The starting design is a 64-residue minibinder of three helices, set against a deazaflavin-dependent oxidoreductase of the nitroreductase family from Nocardia. All structures and binding outcomes here come from computation, not experiment.

Target sequence: MAPLFRLRTPRGYGILTTTGRRSGQPRPKCVRVLREGRRAYLVALMPPHITVERPDAVNAWVHNVRADPRVSLKLPDGTHTGIAREITDPAELAAARNLLCDTVVGLDFGECAVHLRGVPSRGKIRDLHAYWFDTGRAVAVDLID

Starting binder sequence: MTREEAKQIVANHGGAQVAQLIREGYSRESVQKHIRKVARVVRMLETDEDFLRFFIEAEEEAAQ

Folding the sequences together gives this model.
Amino acid sequence: MAPLFRLRTPRGYGILTTTGRRSGQPRPKCVRVLREGRRAYLVALMPPHITVERPDAVNAWVHNVRADPRVSLKLPDGTHTGIAREITDPAELAAARNLLCDTVVGLDFGECAVHLRGVPSRGKIRDLHAYWFDTGRAVAVDLID
Amino acid sequence: MTREEAKQIVANHGGAQVAQLIREGYSRESVQKHIRKVARVVRMLETDEDFLRFFIEAEEEAAQ
Repeated sequence: MAPLFRLRTPRGYGILTTTGRRSGQPRPKCVRVLREGRRAYLVALMPPHITVERPDAVNAWVHNVRADPRVSLKLPDGTHTGIAREITDPAELAAARNLLCDTVVGLDFGECAVHLRGVPSRGKIRDLHAYWFDTGRAVAVDLID
Repeated sequence: MTREEAKQIVANHGGAQVAQLIREGYSRESVQKHIRKVARVVRMLETDEDFLRFFIEAEEEAAQ
């Protein structure tokens, strides 16, 4: 029983559920997550080759957060409720970016192999994390439970 | 890479996420290309010795 529990949301990854701004329905999305205590920083898993096609696009989940910041976030230790916010403070943006780029977990190598050519490496993973952070909207979730 | 990890890679990039990308206006062709890359990675990690080594290295680094 324990093996399936660990593989539902692996370390460093989670499922963010927002409320669809037009439909009102729950919209789950897999995200890369870096958690410090009761704060989680999230980025979308944008594939580089299709994001170049639409470099100015704002992801639907960002629009949902803007309309309703109440979210749930499934992490390896369980599902939490929280308040999502776009990070606007430059010091917080820099800290979140550094923390994301300096943190490597096992599944990052698999994601790296999906997104970048050649054998995955910590350097490629750092570049991918920077890409995800820089091309998306950096979002924080302040956990309230 | 374990089979469960391969399933998570697919989940990260398939299902509802693919539908959402299409709704956001990405071309169907680009999304299909991405899905094919995901499928190739899963197959390579099941049968390719170089990607087996990648899995072992990933486990070692994650253990730190």

In binder helix 1, Q8 and I9 lie against target L107, while N12 and H13 hydrogen-bond to target E111. In the following loop, binder Y26 rests on target M46, I50 and R54, and binder S27 hydrogen-bonds to target E53. Helix 2 brings H34 to target P47 and H49, and V41 to target A113 and V114. Helix 3 places F54 on target P120 and A58 on target F109. Each round mutates the baseline, the best binder so far.

## Round 1: V41P

V41P, in helix 2, is predicted to be deleterious. The valine covers target A113 and V114, whereas the proline variant cannot be placed reliably. Proline lacks the backbone NH a helix needs, so it probably distorts this segment.

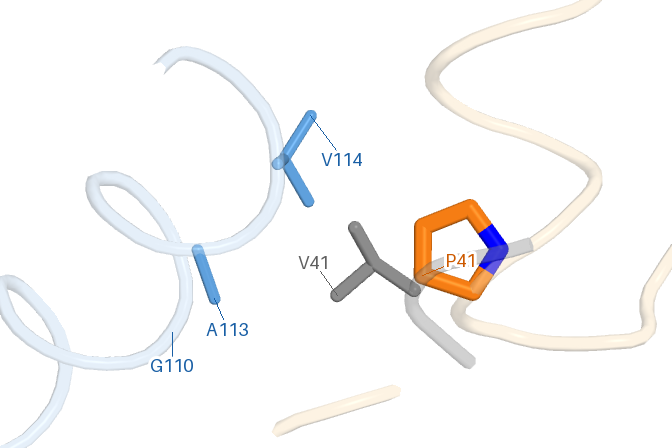
V41P beside target G110, A113 and V114, with the old side chain gray, the new one orange and target residues blue. Throughout, dashed lines are the polar contacts of just the one model drawn; the text follows the consensus of the predictions, so the two can differ.

## Round 2: Y26Q

Predicted binding is weaker with the loop mutation Y26Q. The tyrosine spans target M46, I50 and R54, and with glutamine the binding mode becomes uncertain. A flexible amide is likely a poor substitute for a ring on this partly hydrophobic surface.

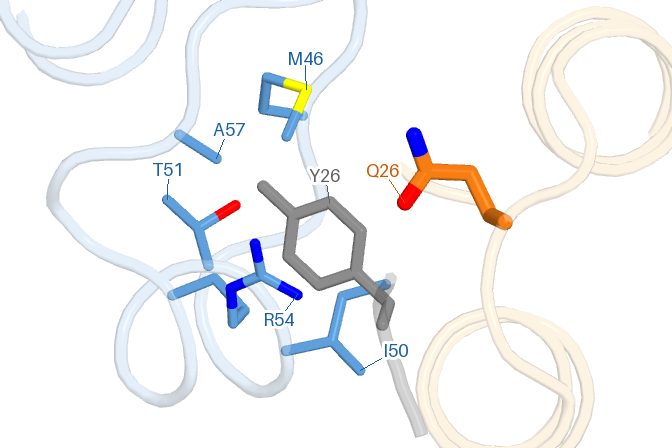
Y26Q overlaid on the baseline pose, with target M46, I50, T51, R54 and A57.

## Round 3: S27Y

S27Y, at the next loop position, is inferior by the score. Serine hydrogen-bonds to target E53, but the mutant has no dependable placement. Tyrosine carries its hydroxyl much farther from the backbone, perhaps too far to make the same bond.

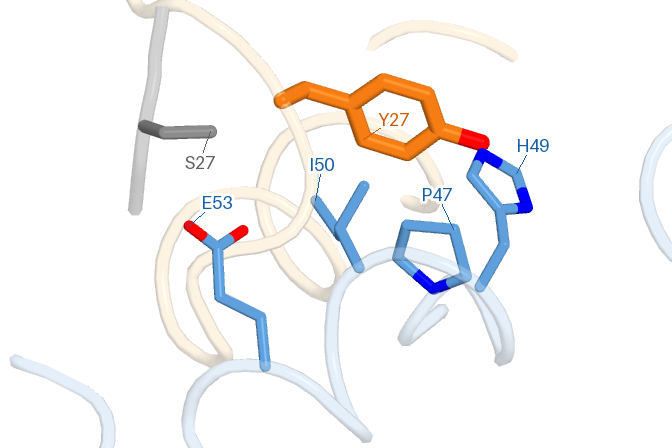
S27Y overlaid on the baseline pose, with target P47, H49, I50 and E53.

## Round 4: A62L

A62L, near the end of helix 3, is predicted to be neutral and is not kept. Alanine grazes target V105 and G106, while leucine finds no consistent partner. The pose shifts, with binder Q17 gaining a hydrogen bond to the target C30 backbone and binder S30 losing one to target E53. Such exchanges may cancel out.

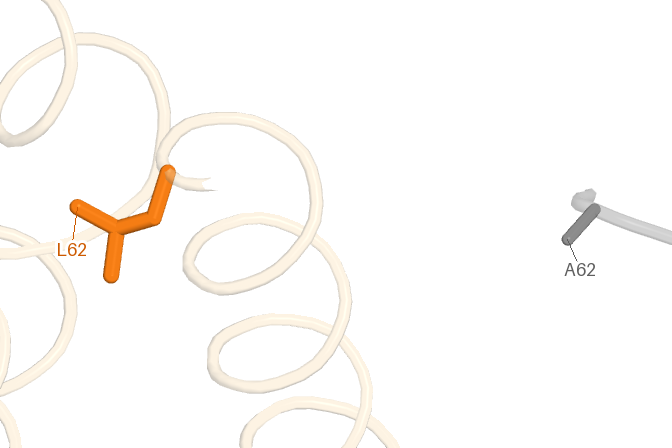
A62L with the old binder overlaid on the new pose and no target residue near enough to draw.

## Round 5: A11Y

In helix 1, A11Y is predicted to be harmless but brings no gain, so the baseline stands. Alanine only brushes target C30, whereas tyrosine lies against target F5, I15 and C30. The binder also moves, separating its Y26 from target R54 and its H34 from target H49, which may offset the added packing.

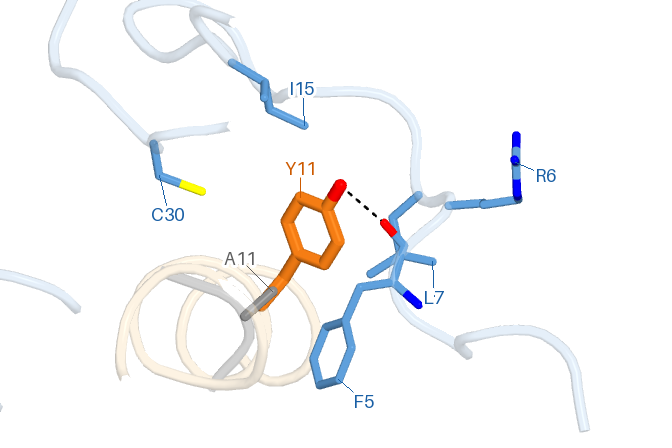
A11Y with target F5, R6, L7, I15 and C30.

## Round 6: G25W

The modelled interaction gets weaker with G25W. This loop glycine makes only glancing contact with target R54, and the tryptophan variant yields no trustworthy pose. The turn may need glycine's backbone freedom, its small size, or both.

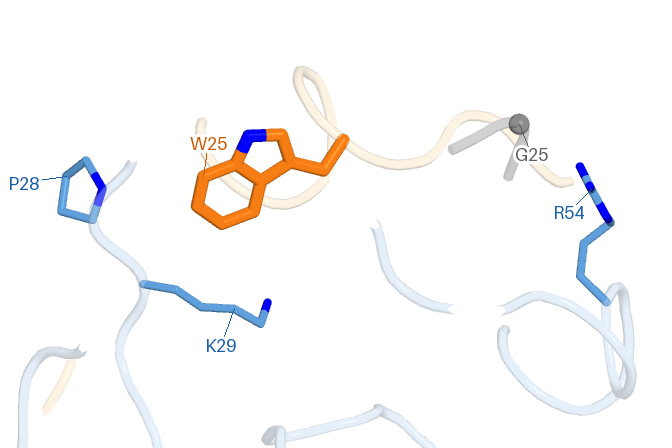
G25W overlaid on the baseline pose, with target P28, K29 and R54.

## Round 7: A58Y

A58Y, in helix 3, makes predicted binding far stronger and becomes the baseline. Alanine meets only target F109, while tyrosine also reaches target V104, V105 and R122. The pose shifts too: binder I9 gains target P10, binder H13 gains target Y13 and L107, and binder Q8 leaves target P10 and L107. The benefit could come from the ring covering hydrophobic surface, from the new seating, or from both.

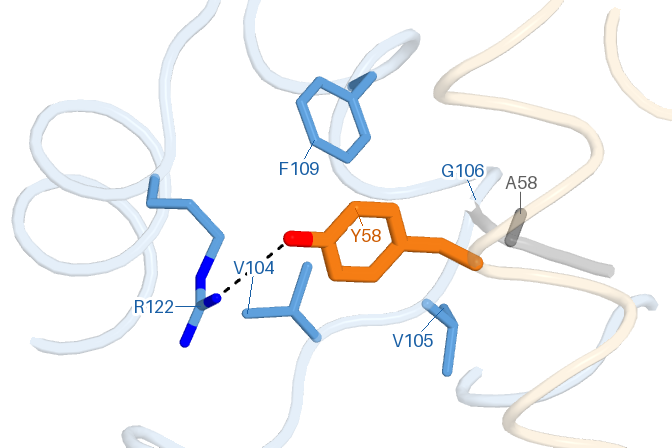
A58Y with the old binder overlaid on the new pose, beside target V104, V105, G106, F109 and R122.

## Round 8: F55T

F55T is predicted to be strongly deleterious. In the new baseline, this helix 3 phenylalanine lies on target G106 and L107, and with threonine the complex is no longer well defined. A glycine leaves the target backbone exposed to a flat ring, and threonine is probably too short to cover it.

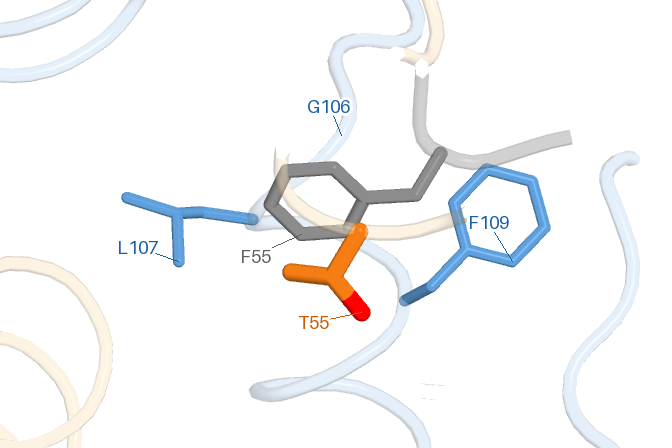
F55T with target G106, L107 and F109.

## Round 9: S27Y

Tried with A58Y in place, S27Y is far inferior by the score. Binder S27 now has both a side-chain and a backbone hydrogen bond with target E53, and tyrosine again leaves the placement unresolved. Two losses in different settings suggest that this close approach needs a small residue.

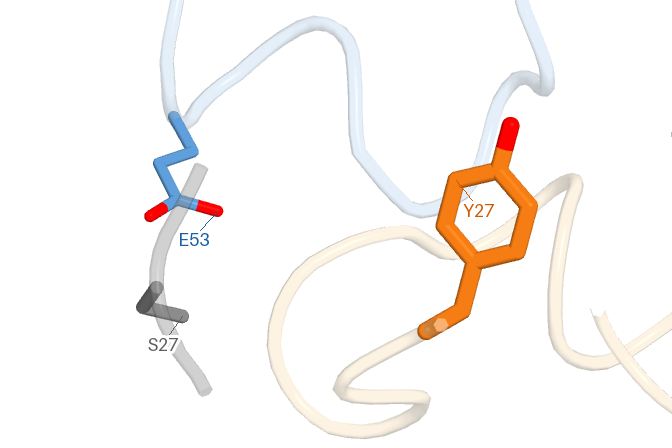
S27Y overlaid on the baseline pose, with target E53.

## Round 10: K37L

K37L, in helix 2, is predicted to be beneficial, making the baseline K37L/A58Y. Both side chains contact target V114, but leucine offers the valine a branched hydrocarbon with no charge to accommodate, plausibly a better match. Farther along the helix, binder M44 trades target A113 for P120.

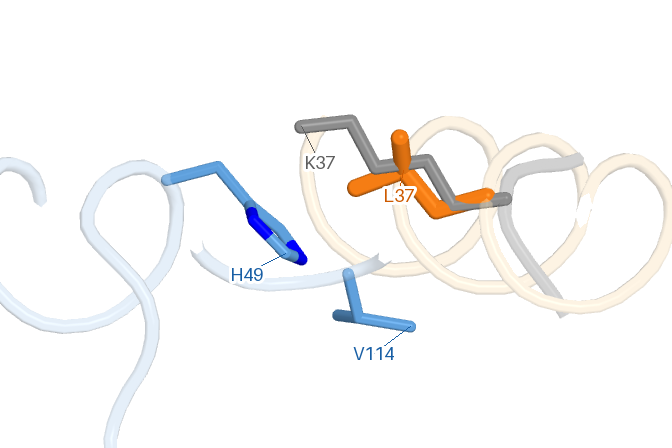
K37L with target H49 and V114.

## Round 11: F51Y

Predicted binding is much weaker with F51Y in helix 3. Phenylalanine sits against target F109 and P120. Tyrosine keeps F109 and hydrogen-bonds to the target G106 backbone, but gives up P120. Helix 1 contacts also change: binder I9 and H13 lose target L107, although binder E24 gains a salt bridge to target K29. Satisfying the added hydroxyl may cost more in packing than the bond returns.

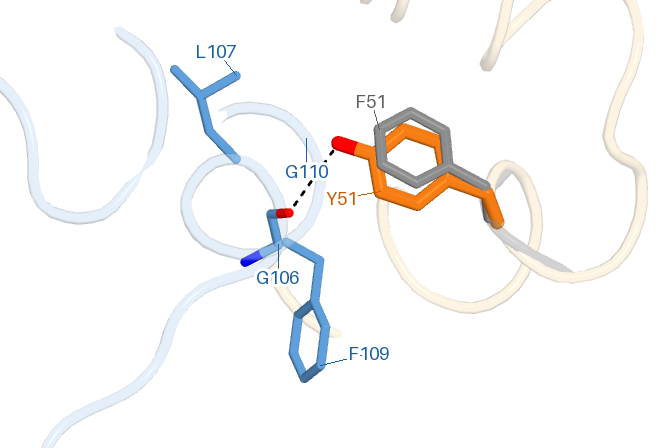
F51Y with the old binder overlaid on the new pose, beside target G106, L107, F109 and G110.

## Round 12: G25P

G25P is predicted to be very harmful. Proline makes fuller contact with target R54 than glycine does, yet the backbone hydrogen bond between binder E24 and that arginine disappears, and binder M44 leaves target P120. Together with G25W, this suggests that the shape of the turn matters more than added contact.

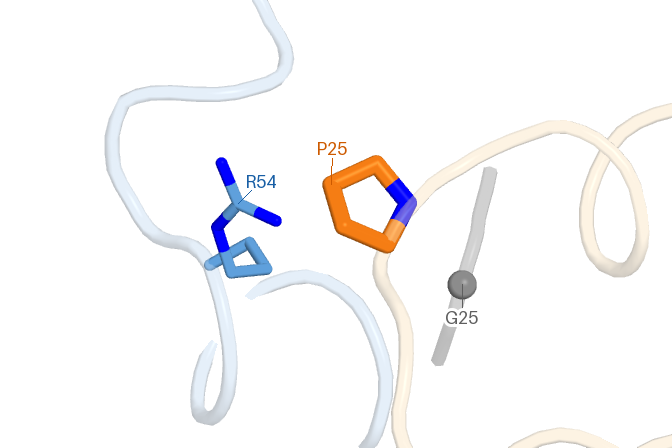
G25P with target R54.

## Round 13: F55T

On the K37L/A58Y baseline, F55T again makes the modelled interaction far weaker. The ring over target G106 and L107 is removed, and no reliable pose emerges. The leucine in helix 2 evidently does not compensate.

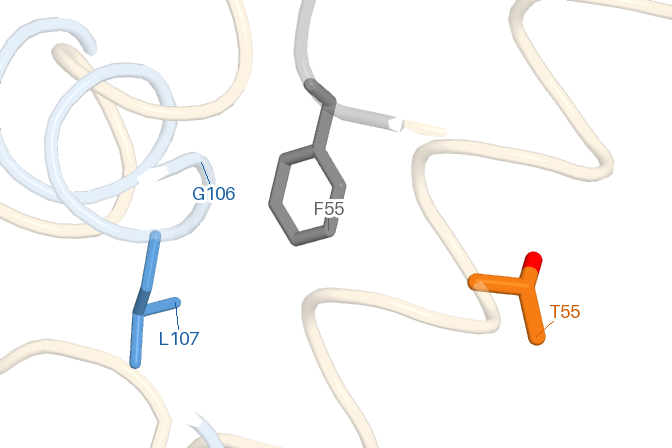
F55T overlaid on the baseline pose, with target G106 and L107.

## Round 14: F55S

F55S is also far inferior by the score. Serine offers target G106 and L107 even less nonpolar surface than threonine, and the binder's position is again uncertain. Both substitutions point to a need for hydrophobic bulk, which may support the binder's own fold as well.

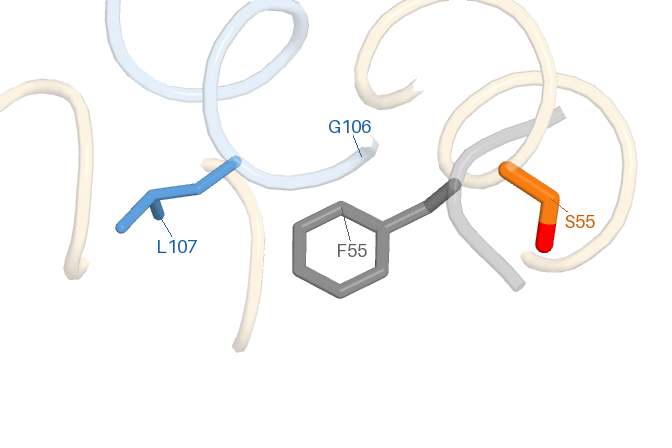
F55S overlaid on the baseline pose, with target G106 and L107.

## Round 15: F54Q

F54Q, in helix 3, is predicted to be helpful, and the baseline becomes K37L/F54Q/A58Y. The phenylalanine now lies against target F109, and glutamine keeps that contact. A ring appears unnecessary here, but the contacts do not explain the gain.

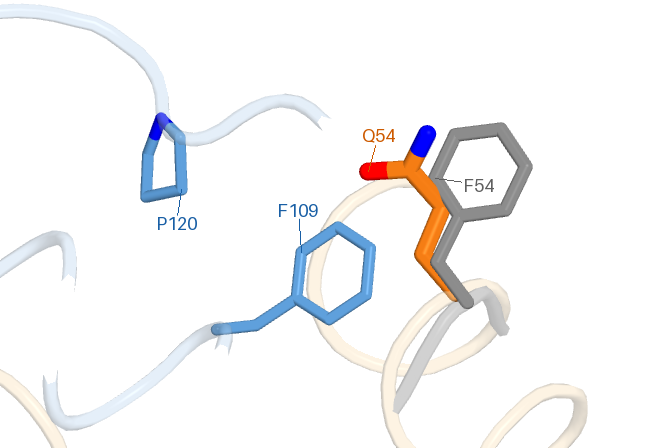
F54Q with target F109 and P120.

## Round 16: Y58A

Y58A restores the original alanine, and predicted binding is stronger, so it is kept. Alanine retains target V104, V105 and F109 but not R122, which now forms a salt bridge with binder E61. Binder E59 gains another with target R11. Hydrogen bonds from binder H13 to target E111 and from binder E59 to the target L107 backbone are lost.

Tyrosine is thus favored in round 7 and alanine here. One reading is that the later binder sits close enough for a methyl group to reach this patch, and removing the ring frees target R122 to pair with a carboxylate.

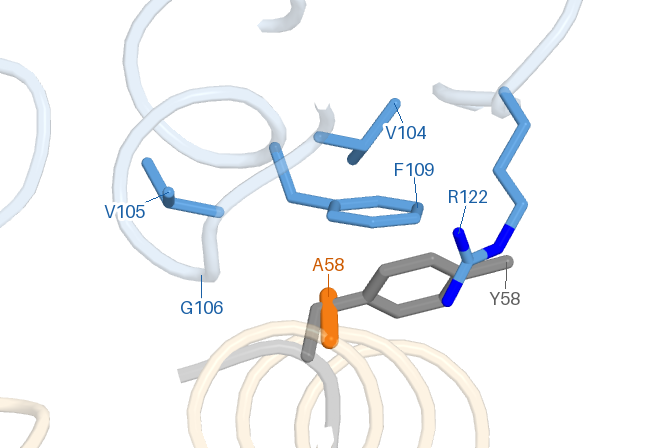
Y58A with target V104, V105, G106, F109 and R122.

## The resulting design

The best design is K37L/F54Q, which is far superior to the start by the score and has a confidently predicted interface. Both mutations arise with A58Y present, so their separate effects on the starting design are unknown.

Final binder sequence: MTREEAKQIVANHGGAQVAQLIREGYSRESVQKHIRLVARVVRMLETDEDFLRQFIEAEEEAAQ

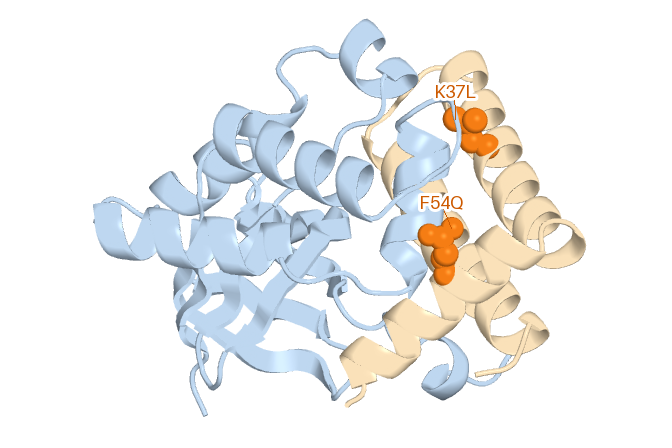
The final complex, with the target pale blue, the binder pale orange and the K37L/F54Q side chains as orange spheres.

The predictions favor a binder that covers the target's largely hydrophobic surface from V104 to V114, along with P120. Binder F55 on target G106 and L107, and binder F51 on target F109 and P120, do best as phenylalanines among the residues tried. Leucine is preferred to lysine at binder position 37, facing target V114, and glutamine to phenylalanine at 54. Position 58 depends on context, with alanine favored in the final setting. Binder E59 and E61 pair with target R11 and R122, though neither is tested by mutation.

At the target's I50, E53 and R54, the predictions favor the original binder loop: glycine at 25, an aromatic ring at 26 and a small hydrogen-bonding residue at 27. They argue against proline at binder positions 25 and 41, bulky rings at 25 and 27, glutamine at 26, an added hydroxyl at 51 and small polar side chains at 55.